A binder at this site on a bacterial GYD family protein faces a mixed chemical problem. A helix surface rich in glycine and alanine offers little side chain to grip, while nearby acids, lysines and exposed backbone need polar partners if they are buried.

Target: MALYMTQFSYSSDAWAALAKRPEDRGKVFGALVERFGGKFHDIYYCFGDYDGLVMYEAPDNATAAAIVVAATSPGHLKATKTTPLFTMSDAMELLRRAGGVSYRAPA

Starting antibody Fv: VH: QVQLVQSGAEVKKPGASVKVSCKAFGYTFTRYYMHWVRQAPGQGLEWVGWINPKYDYTNYAQKFQGRVTMTRDTSISTAYMELSRLRSDDTAVYYCARDRPIVTALVIWGQGTMVTVSS VL: DIQMTQSPSSVSASVGDRVTIACRASESVSYSLNWYQQRPGKAPQLLIYAASKLQSGVPSRFSGSGSGTDFTLTINSLQPEDFATYYCQQFMYVPLTFGGGTKLEIK

Structure prediction before any mutation:
Amino acid sequence: MALYMTQFSYSSDAWAALAKRPEDRGKVFGALVERFGGKFHDIYYCFGDYDGLVMYEAPDNATAAAIVVAATSPGHLKATKTTPLFTMSDAMELLRRAGGVSYRAPA
Amino acid sequence: QVQLVQSGAEVKKPGASVKVSCKAFGYTFTRYYMHWVRQAPGQGLEWVGWINPKYDYTNYAQKFQGRVTMTRDTSISTAYMELSRLRSDDTAVYYCARDRPIVTALVIWGQGTMVTVSS
Amino acid sequence: DIQMTQSPSSVSASVGDRVTIACRASESVSYSLNWYQQRPGKAPQLLIYAASKLQSGVPSRFSGSGSGTDFTLTINSLQPEDFATYYCQQFMYVPLTFGGGTKLEIK
């Protein structure tokens, strides 16, 4: 499986609903991930351009996309951005491979 | 020291149920998925399913769907697997195994629990 | 479900030999493949994860390679403790599935 981070932002109506009846959205999103054969890690809320992020694994990009589409389909999210992630172990290997070659810029 | 300690061997008759426990030591129980894997005598390994201890999500292999229930008690760091409507071909060693935090691999295994189903 | 086929089902070898064990998936699992060792009467132990990554504490004489559908476990310079059964396992799709095992016996 590959590792993903999805950043998300709630609509104003979704925020109002959550403030009235707080719930662990990780429970709901994690169940969705599991239904697609993935593995849910965690959810965090934050400030900035996005309101939070989720970390999860999915078999491939198409499955990660399907999870995101299903999660956005109710209309409570106003924005999402999904980023494939590499572990430090993966990053070390890709850096070793990149450092073993040279690249000539266009002339 | 990270370890998983399972309940003792069980002998059951066909049609009964069995509940195997798996107590975790030396790590934060809710941070890692727990898997159950079985092995019939002289046979290979078979994945039964997994549980997310934090959120209580479960996923079962199709052949066990409807007969297996995986639960946990986070207050005592213990996972459980219950298998109902036992048949003779459910005779196996049942292992619990802890996942990695990222990249699924079964790193820490319990000692196994022999479940024998015989008339 | 992804079927995992191991070959050979058993192999006889001597201490100091080099052994290779093959694992084939019924459809691509990318790099999502693990190798386990099981000594008689013991629980399995993780050797290789993500096709080629050596688990902590595992001797460097073990190595894994492959991607997609075809994978290989190699054991260089066999030691007495290496005589065991070896299983591959895919983790790209639920349900997770194991190969049938390869029994490595002393000649």
């Amino acid at each position: 499986m590959a590792l993903y981070m999805t950043q998300f932002s709630y609509s104003s109506d979704a925020w109002a609903a959550l403030a009235k009846r707080p719930e662990d959205r990780g429970k709901v999103f994690g169940a969705l991930v599991e239904r697609f054969g993935g593995k849910f890690h965690d959810i965090y809320y934050c400030f900035g351009d996005y309101d939070g992020l989720v970390m999860y694994e999915a078999p491939d990009n198409a499955t990660a996309a399907a999870i995101v589409v299903a999660a956005t389909s109710p209309g409570h999210l106003k924005a999402t951005k999904t980023t494939p992630l590499f572990t430090m172990s993966d990053a070390m290997e890709l850096l070793r491979r990149a450092g073993g070659v040279s690249y000539r810029a266009p002339a | 020291q990270v370890q998983l300690v399972q309940s003792g061997a069980e002998v059951k008759k066909p049609g009964a149920s069995v509940k195997v426990s798996c107590k975790a030591f030396g790590y934060t129980f809710t941070r890692y998925y727990m898997h159950w894997v079985r092995q019939a005598p002289g046979q290979g390994l078979e994945w039964v399913g997994w549980i997310n201890p934090k959120y209580d999500y479960t996923n079962y292999a199709q052949k066990f769907q409807g007969r297996v229930t995986m639960t946990r008690d986070t207050s005592i760091s213990t996972a459980y697997m219950e298998l109902s409507r036992l048949r003779s071909d459910d005779t196996a060693v049942y292992y619990c195994a802890r996942d990695r935090p990222i990249v699924t691999a079964l790193v820490i295994w319990g000692q196994g629990t022999m479940v024998t189903v015989s008339s | 479900d992804i079927q995992m086929t191991q070959s050979p089902s058993s192999v006889s070898a001597s201490v100091g030999d080099r052994v290779t064990i093959a694992c084939r998936a019924s459809e691509s699992v990318s790099y999502s493949l693990n190798w386990y060792q099981q000594r008689p009467g013991k629980a399995p132990q993780l050797l290789i994860y993500a096709a080629s990554k050596l688990q902590s504490g595992v001797p460097s004489r073990f190595s894994g390679s492959g991607s997609g559908t075809d994978f290989t476990l190699t054991i260089n310079s066999l030691q007495p403790e290496d005589f065991a059964t070896y299983y591959c396992q895919q983790f790209m799709y639920v349900p997770l599935t194991f190969g049938g095992g390869t029994k490595l016996e002393i000649k």

The prefixes H: and L: mark the antibody's heavy and light chains, each numbered sequentially, and unprefixed residues belong to the target. All structures and outcomes are computed by predicting and comparing interfaces, not measured.

## Mutant 1

H:p.Val103Thr alters a CDR-H3 valine whose backbone hydrogen-bonds to Glu57. Expected affinity is about the same, so the starting design remains the baseline. Threonine makes no steady target contact, which suggests that the backbone bond alone contributes little here.

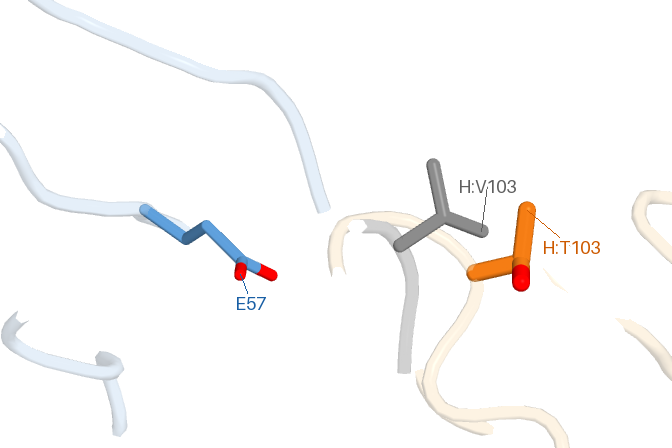
H:p.Val103Thr beside Glu57, with the old side chain in gray, the new one in orange and target residues in blue. These views use one predicted model apiece and draw its polar contacts as dashes; a bond that most other predictions lack is treated as absent in the text.

## Mutant 2

In CDR-H1, H:p.Tyr33Asp replaces a tyrosine that lies against Glu34 and Lys39 and hydrogen-bonds to Glu34 and the Phe40 backbone. The replacement is expected to reduce affinity. No reliable bound arrangement emerges. Aspartate probably falls short of these partners and brings unwelcome negative charge toward Glu34.

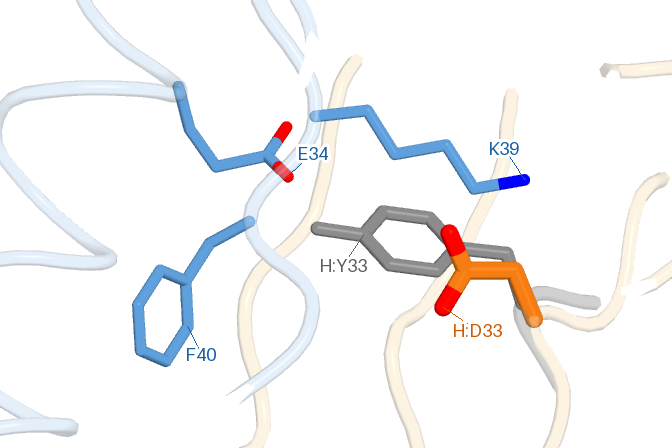
H:p.Tyr33Asp with Glu34, Lys39 and Phe40.

## Mutant 3

H:p.Asn52Met changes a CDR-H2 asparagine that only grazes Phe40. Lower affinity is expected, and the antibody's placement becomes uncertain. So light a contact hardly explains the loss, though the space may suit only a small polar residue.

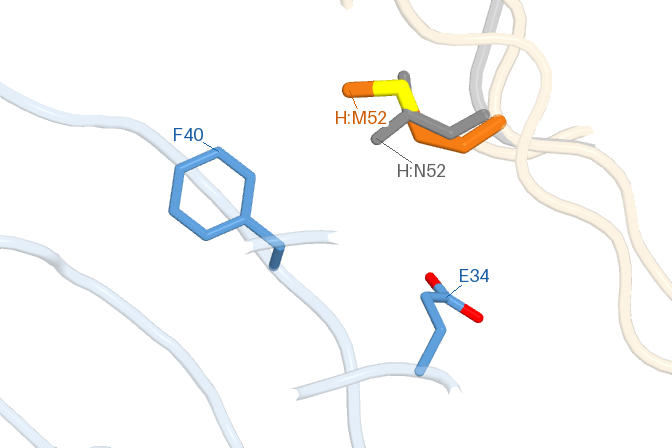
H:p.Asn52Met near Glu34 and Phe40.

## Mutant 4

The CDR-L3 valine replaced in L:p.Val94Ser rests on Gly37. Serine is expected to reduce affinity. The complex cannot be modelled with confidence, but a smaller, polar side chain plausibly covers this glycine less well.

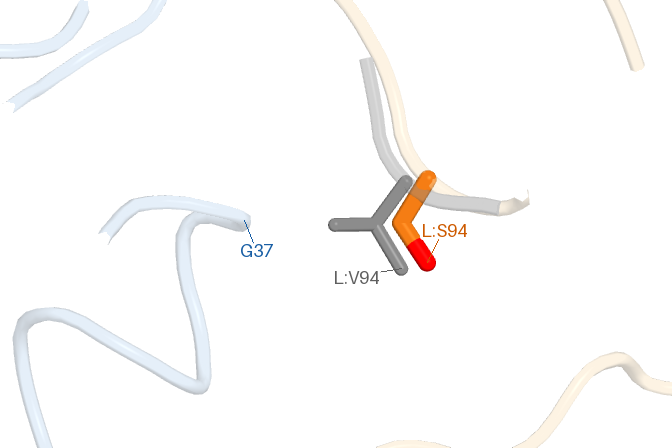
L:p.Val94Ser next to Gly37.

## Mutant 5

H:p.Tyr55Arg exchanges a CDR-H2 tyrosine that hydrogen-bonds to Asp24 and lies across Asp24, Gly26, Lys27 and Phe40. Predicted affinity falls, with no dependable geometry to inspect. Despite the acids nearby, a flexible cation seems a poor substitute for a broad ring.

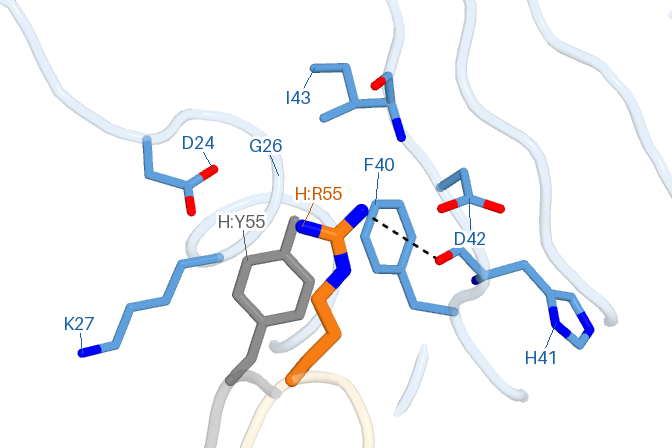
H:p.Tyr55Arg among Asp24, Gly26, Lys27, Phe40 and Asp42.

## Mutant 6

H:p.Trp50Met removes a CDR-H2 indole that presses against Glu34 and hydrogen-bonds to it. This is expected to reduce affinity. Methionine's contacts are unresolved; it keeps hydrophobic character but lacks the flat ring and NH donor, either of which may matter.

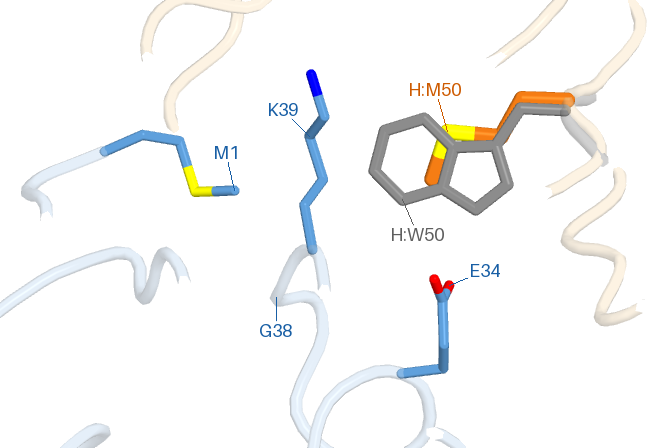
H:p.Trp50Met with Met1, Glu34, Gly38 and Lys39.

## Mutant 7

H:p.Tyr33Leu puts an aliphatic side chain in place of the tyrosine touching Glu34, Lys39 and the Phe40 backbone. Affinity is expected to drop, and the model finds no convincing fit. Since neutral leucine also suffers, charge alone is unlikely to explain this position, which appears to need tyrosine's reach and hydroxyl.

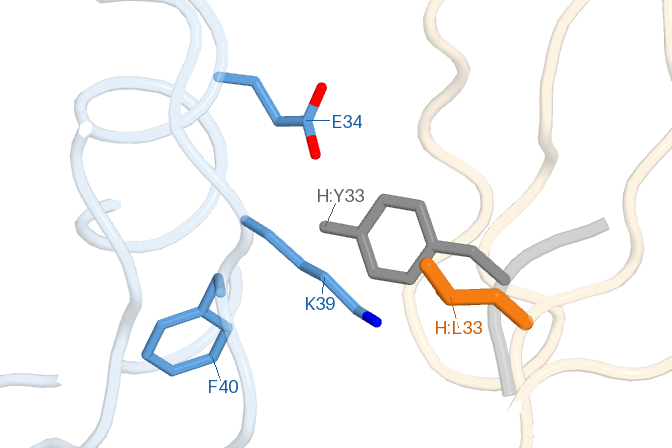
H:p.Tyr33Leu with Glu34, Lys39 and Phe40.

## Mutant 8

H:p.Asp99Gln neutralizes the CDR-H3 aspartate that forms a salt bridge with Lys39. The change is expected to reduce affinity, leaving the starting design as the baseline. Although the new contacts cannot be assigned reliably, loss of the lysine's countercharge is the likely cause.

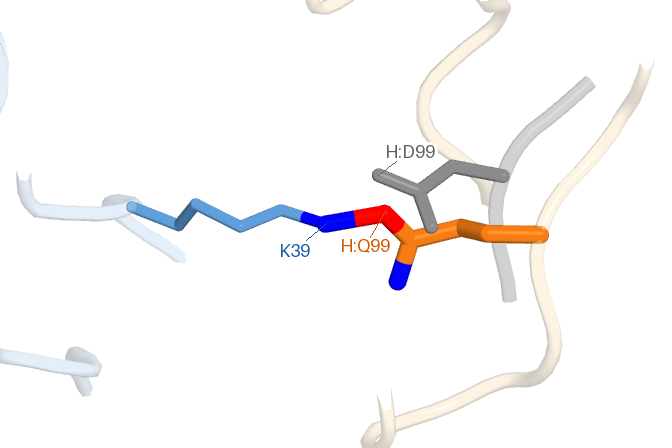
H:p.Asp99Gln beside Lys39.

## Mutant 9

H:p.Val103Gly strips the side chain from the valine whose backbone bonds to Glu57. It is expected to enhance affinity greatly, and this mutant becomes the baseline. The glycine backbone hydrogen-bonds to both Lys39 and Glu57, while the H:Arg100 backbone releases Lys39 and H:Trp50 shifts its packing from Glu34 to Lys39. Valine and threonine are both β-branched and restrict the main chain, so glycine may permit a loop shape that neither readily adopts.

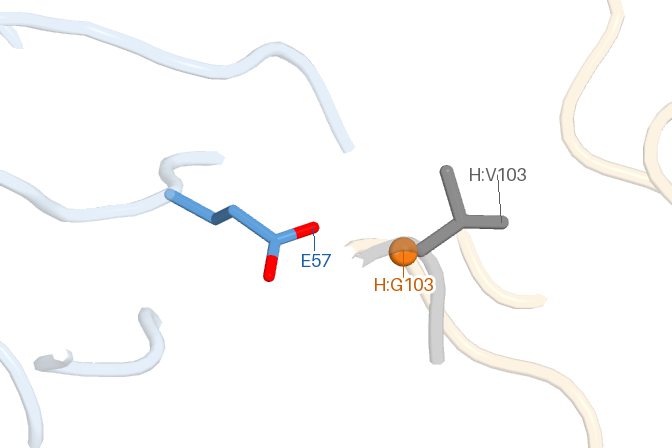
H:p.Val103Gly beside Glu57.

## Mutant 10

In CDR-L3, L:p.Met92Asn replaces a methionine that leans on Pro59. Higher affinity is expected, and the replacement is carried forward. Asparagine keeps the proline contact and adds a hydrogen bond to the Met1 backbone, a plausible source of the gain. Elsewhere, H:Trp50 regains packing against Glu34, and H:Tyr55 engages Asp24 again.

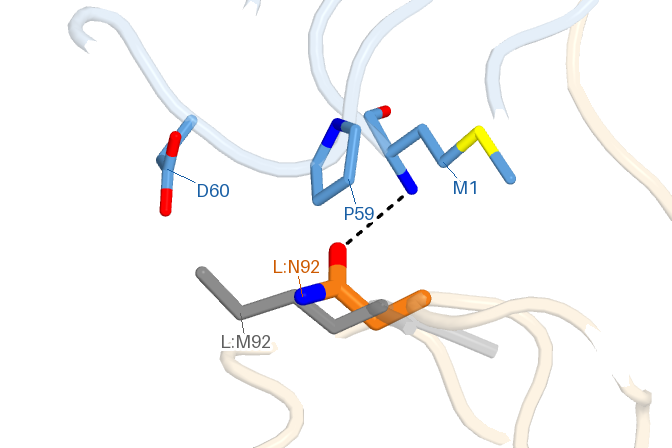
L:p.Met92Asn with Met1, Pro59 and Asp60.

## Mutant 11

L:p.Phe91Gly removes a CDR-L3 ring that only brushes Met1. The replacement is expected to enhance affinity and joins the baseline. Glycine's contact with Met1 is just as marginal, and the heavy-chain contacts just regained are lost again. The contacts do not explain the gain; relief of crowding within the antibody is one possibility.

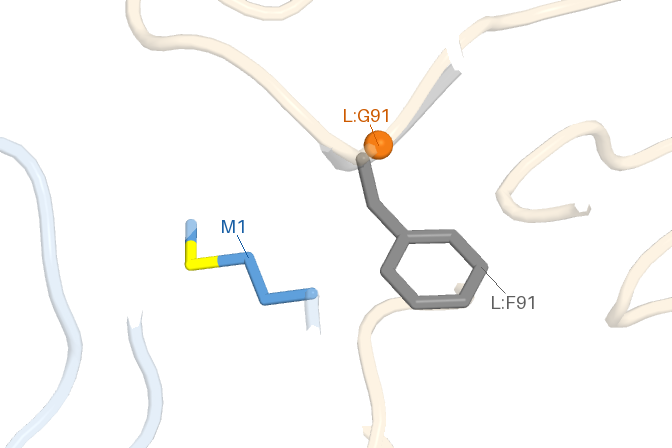
L:p.Phe91Gly near Met1.

## Mutant 12

H:p.Thr104Glu changes a CDR-H3 threonine that hydrogen-bonds to Lys39 in the current baseline. Predicted affinity holds roughly level, so threonine stays. Glutamate lies against Met1 and bonds to its backbone, but it approaches the like-charged Glu57, and L:Asn92 loses its own bond to Met1. The gains and costs may cancel.

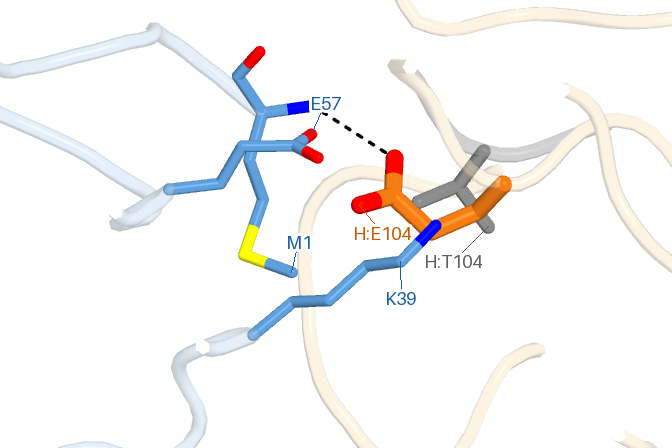
H:p.Thr104Glu with Met1, Lys39 and Glu57.

## Mutant 13

H:p.Ile102Asn introduces an amide where a CDR-H3 isoleucine touches Leu3 and His41. Little change in affinity is expected, and the baseline stands. Asparagine settles against Thr87 instead, while H:Asn52 and H:Thr104 lose hydrogen bonds and H:Tyr55 and L:Lys53 gain packing. A hydrophobic side chain seems dispensable here.

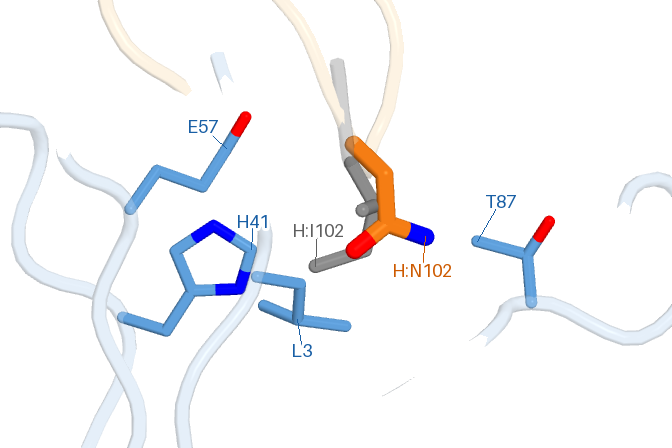
H:p.Ile102Asn among Leu3, His41, Glu57 and Thr87.

## Mutant 14

H:p.Tyr57Leu replaces a CDR-H2 tyrosine that hydrogen-bonds to the Gly26 and Lys27 backbones and covers Lys27, Gly30, Ala31 and Glu34. Leucine is expected to enhance affinity and enters the baseline. It gives up the hydrogen bonds but still covers Gly30, Ala31 and Glu34. A compact nonpolar group probably fits this shallow helix face better, with no hydroxyl to pull out of water.

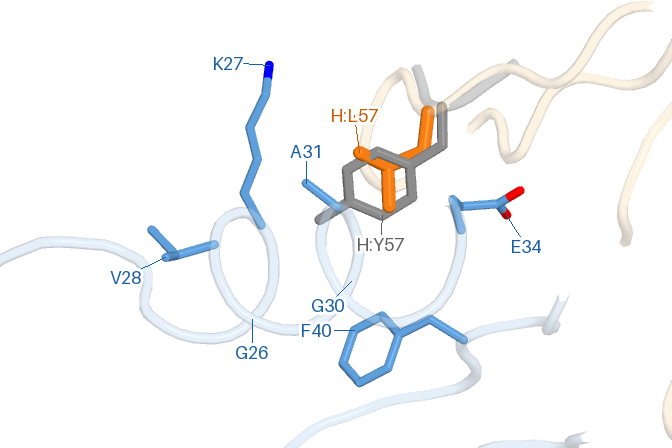
H:p.Tyr57Leu along Gly26, Lys27, Gly30, Ala31 and Glu34.

## Mutant 15

H:p.Tyr55Ala truncates a tyrosine that now hydrogen-bonds to Asp42 while resting on Gly26, Lys27 and Phe40. Expected affinity declines, so tyrosine is retained. Alanine scarcely reaches Lys27, and H:Asn59 loses a hydrogen bond to Glu34. Together with the arginine result, this points to a need for the aromatic side chain.

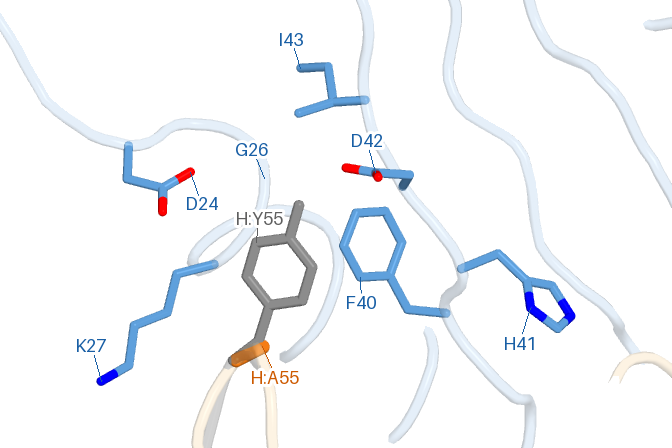
H:p.Tyr55Ala among Gly26, Lys27, Phe40 and Asp42.

## Mutant 16

H:p.Leu57Asn swaps the leucine over Gly30, Ala31 and Glu34 for a polar residue of similar size. This is expected to reduce affinity and is not kept. Asparagine touches Ala31 and Glu34 but leaves Gly30, and Glu34 trades a hydrogen bond with H:Asn59 for one with the H:Thr58 backbone. Leucine's advantage therefore seems to involve hydrophobicity as well as size.

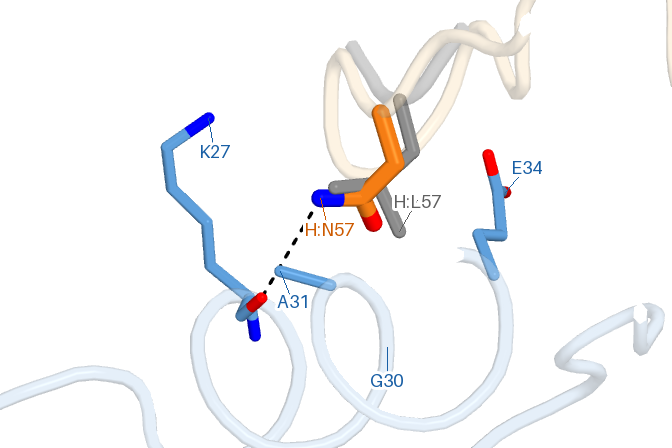
H:p.Leu57Asn along Lys27, Gly30, Ala31 and Glu34.

## The best design and the target's preferences

The best design in the series combines H:p.Val103Gly, L:p.Met92Asn, L:p.Phe91Gly and H:p.Tyr57Leu. Together they are expected to enhance affinity greatly over the start, and the interface is modelled with confidence.

Final Fv: VH: QVQLVQSGAEVKKPGASVKVSCKAFGYTFTRYYMHWVRQAPGQGLEWVGWINPKYDLTNYAQKFQGRVTMTRDTSISTAYMELSRLRSDDTAVYYCARDRPIGTALVIWGQGTMVTVSS VL: DIQMTQSPSSVSASVGDRVTIACRASESVSYSLNWYQQRPGKAPQLLIYAASKLQSGVPSRFSGSGSGTDFTLTINSLQPEDFATYYCQQGNYVPLTFGGGTKLEIK

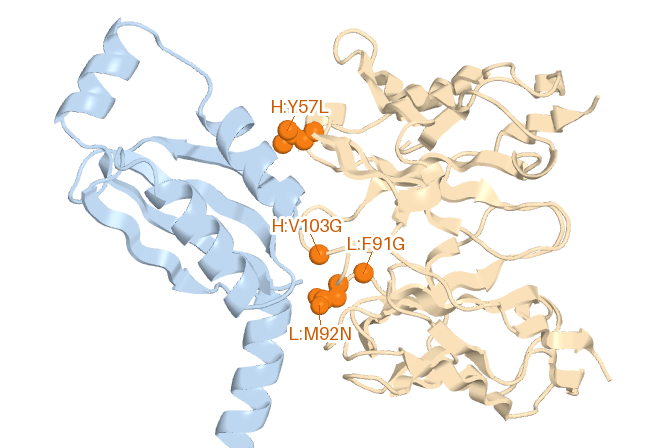
The whole final complex, with the target in pale blue, the antibody in pale orange and side chains that differ from the start as orange spheres.

The predictions favor an interface centered on Glu34, Lys39 and Phe40. Aromatic hydrogen-bond donors at H:Tyr33 and H:Trp50 engage Glu34, the acid at H:Asp99 pairs with Lys39, and the small amide of H:Asn52 meets the Phe40 backbone. Glycine at H:103 is preferred, apparently because it lets the main chain reach both Lys39 and Glu57.

Around this center, they favor covering the target's glycines with rings or nonpolar groups: H:Tyr55 over Gly26, H:Leu57 over Gly30 and L:Val94 over Gly37. In CDR-L3, they also prefer an amide at L:92, by Met1 and Pro59, and glycine over a bulky ring at L:91. H:102 and H:104 each tolerate the one alternative tried. On these predictions, the changes to avoid are removing the rings at H:33, H:50 or H:55, neutralizing H:99, putting a long hydrophobic residue at H:52, and placing small polar side chains at H:57 or L:94.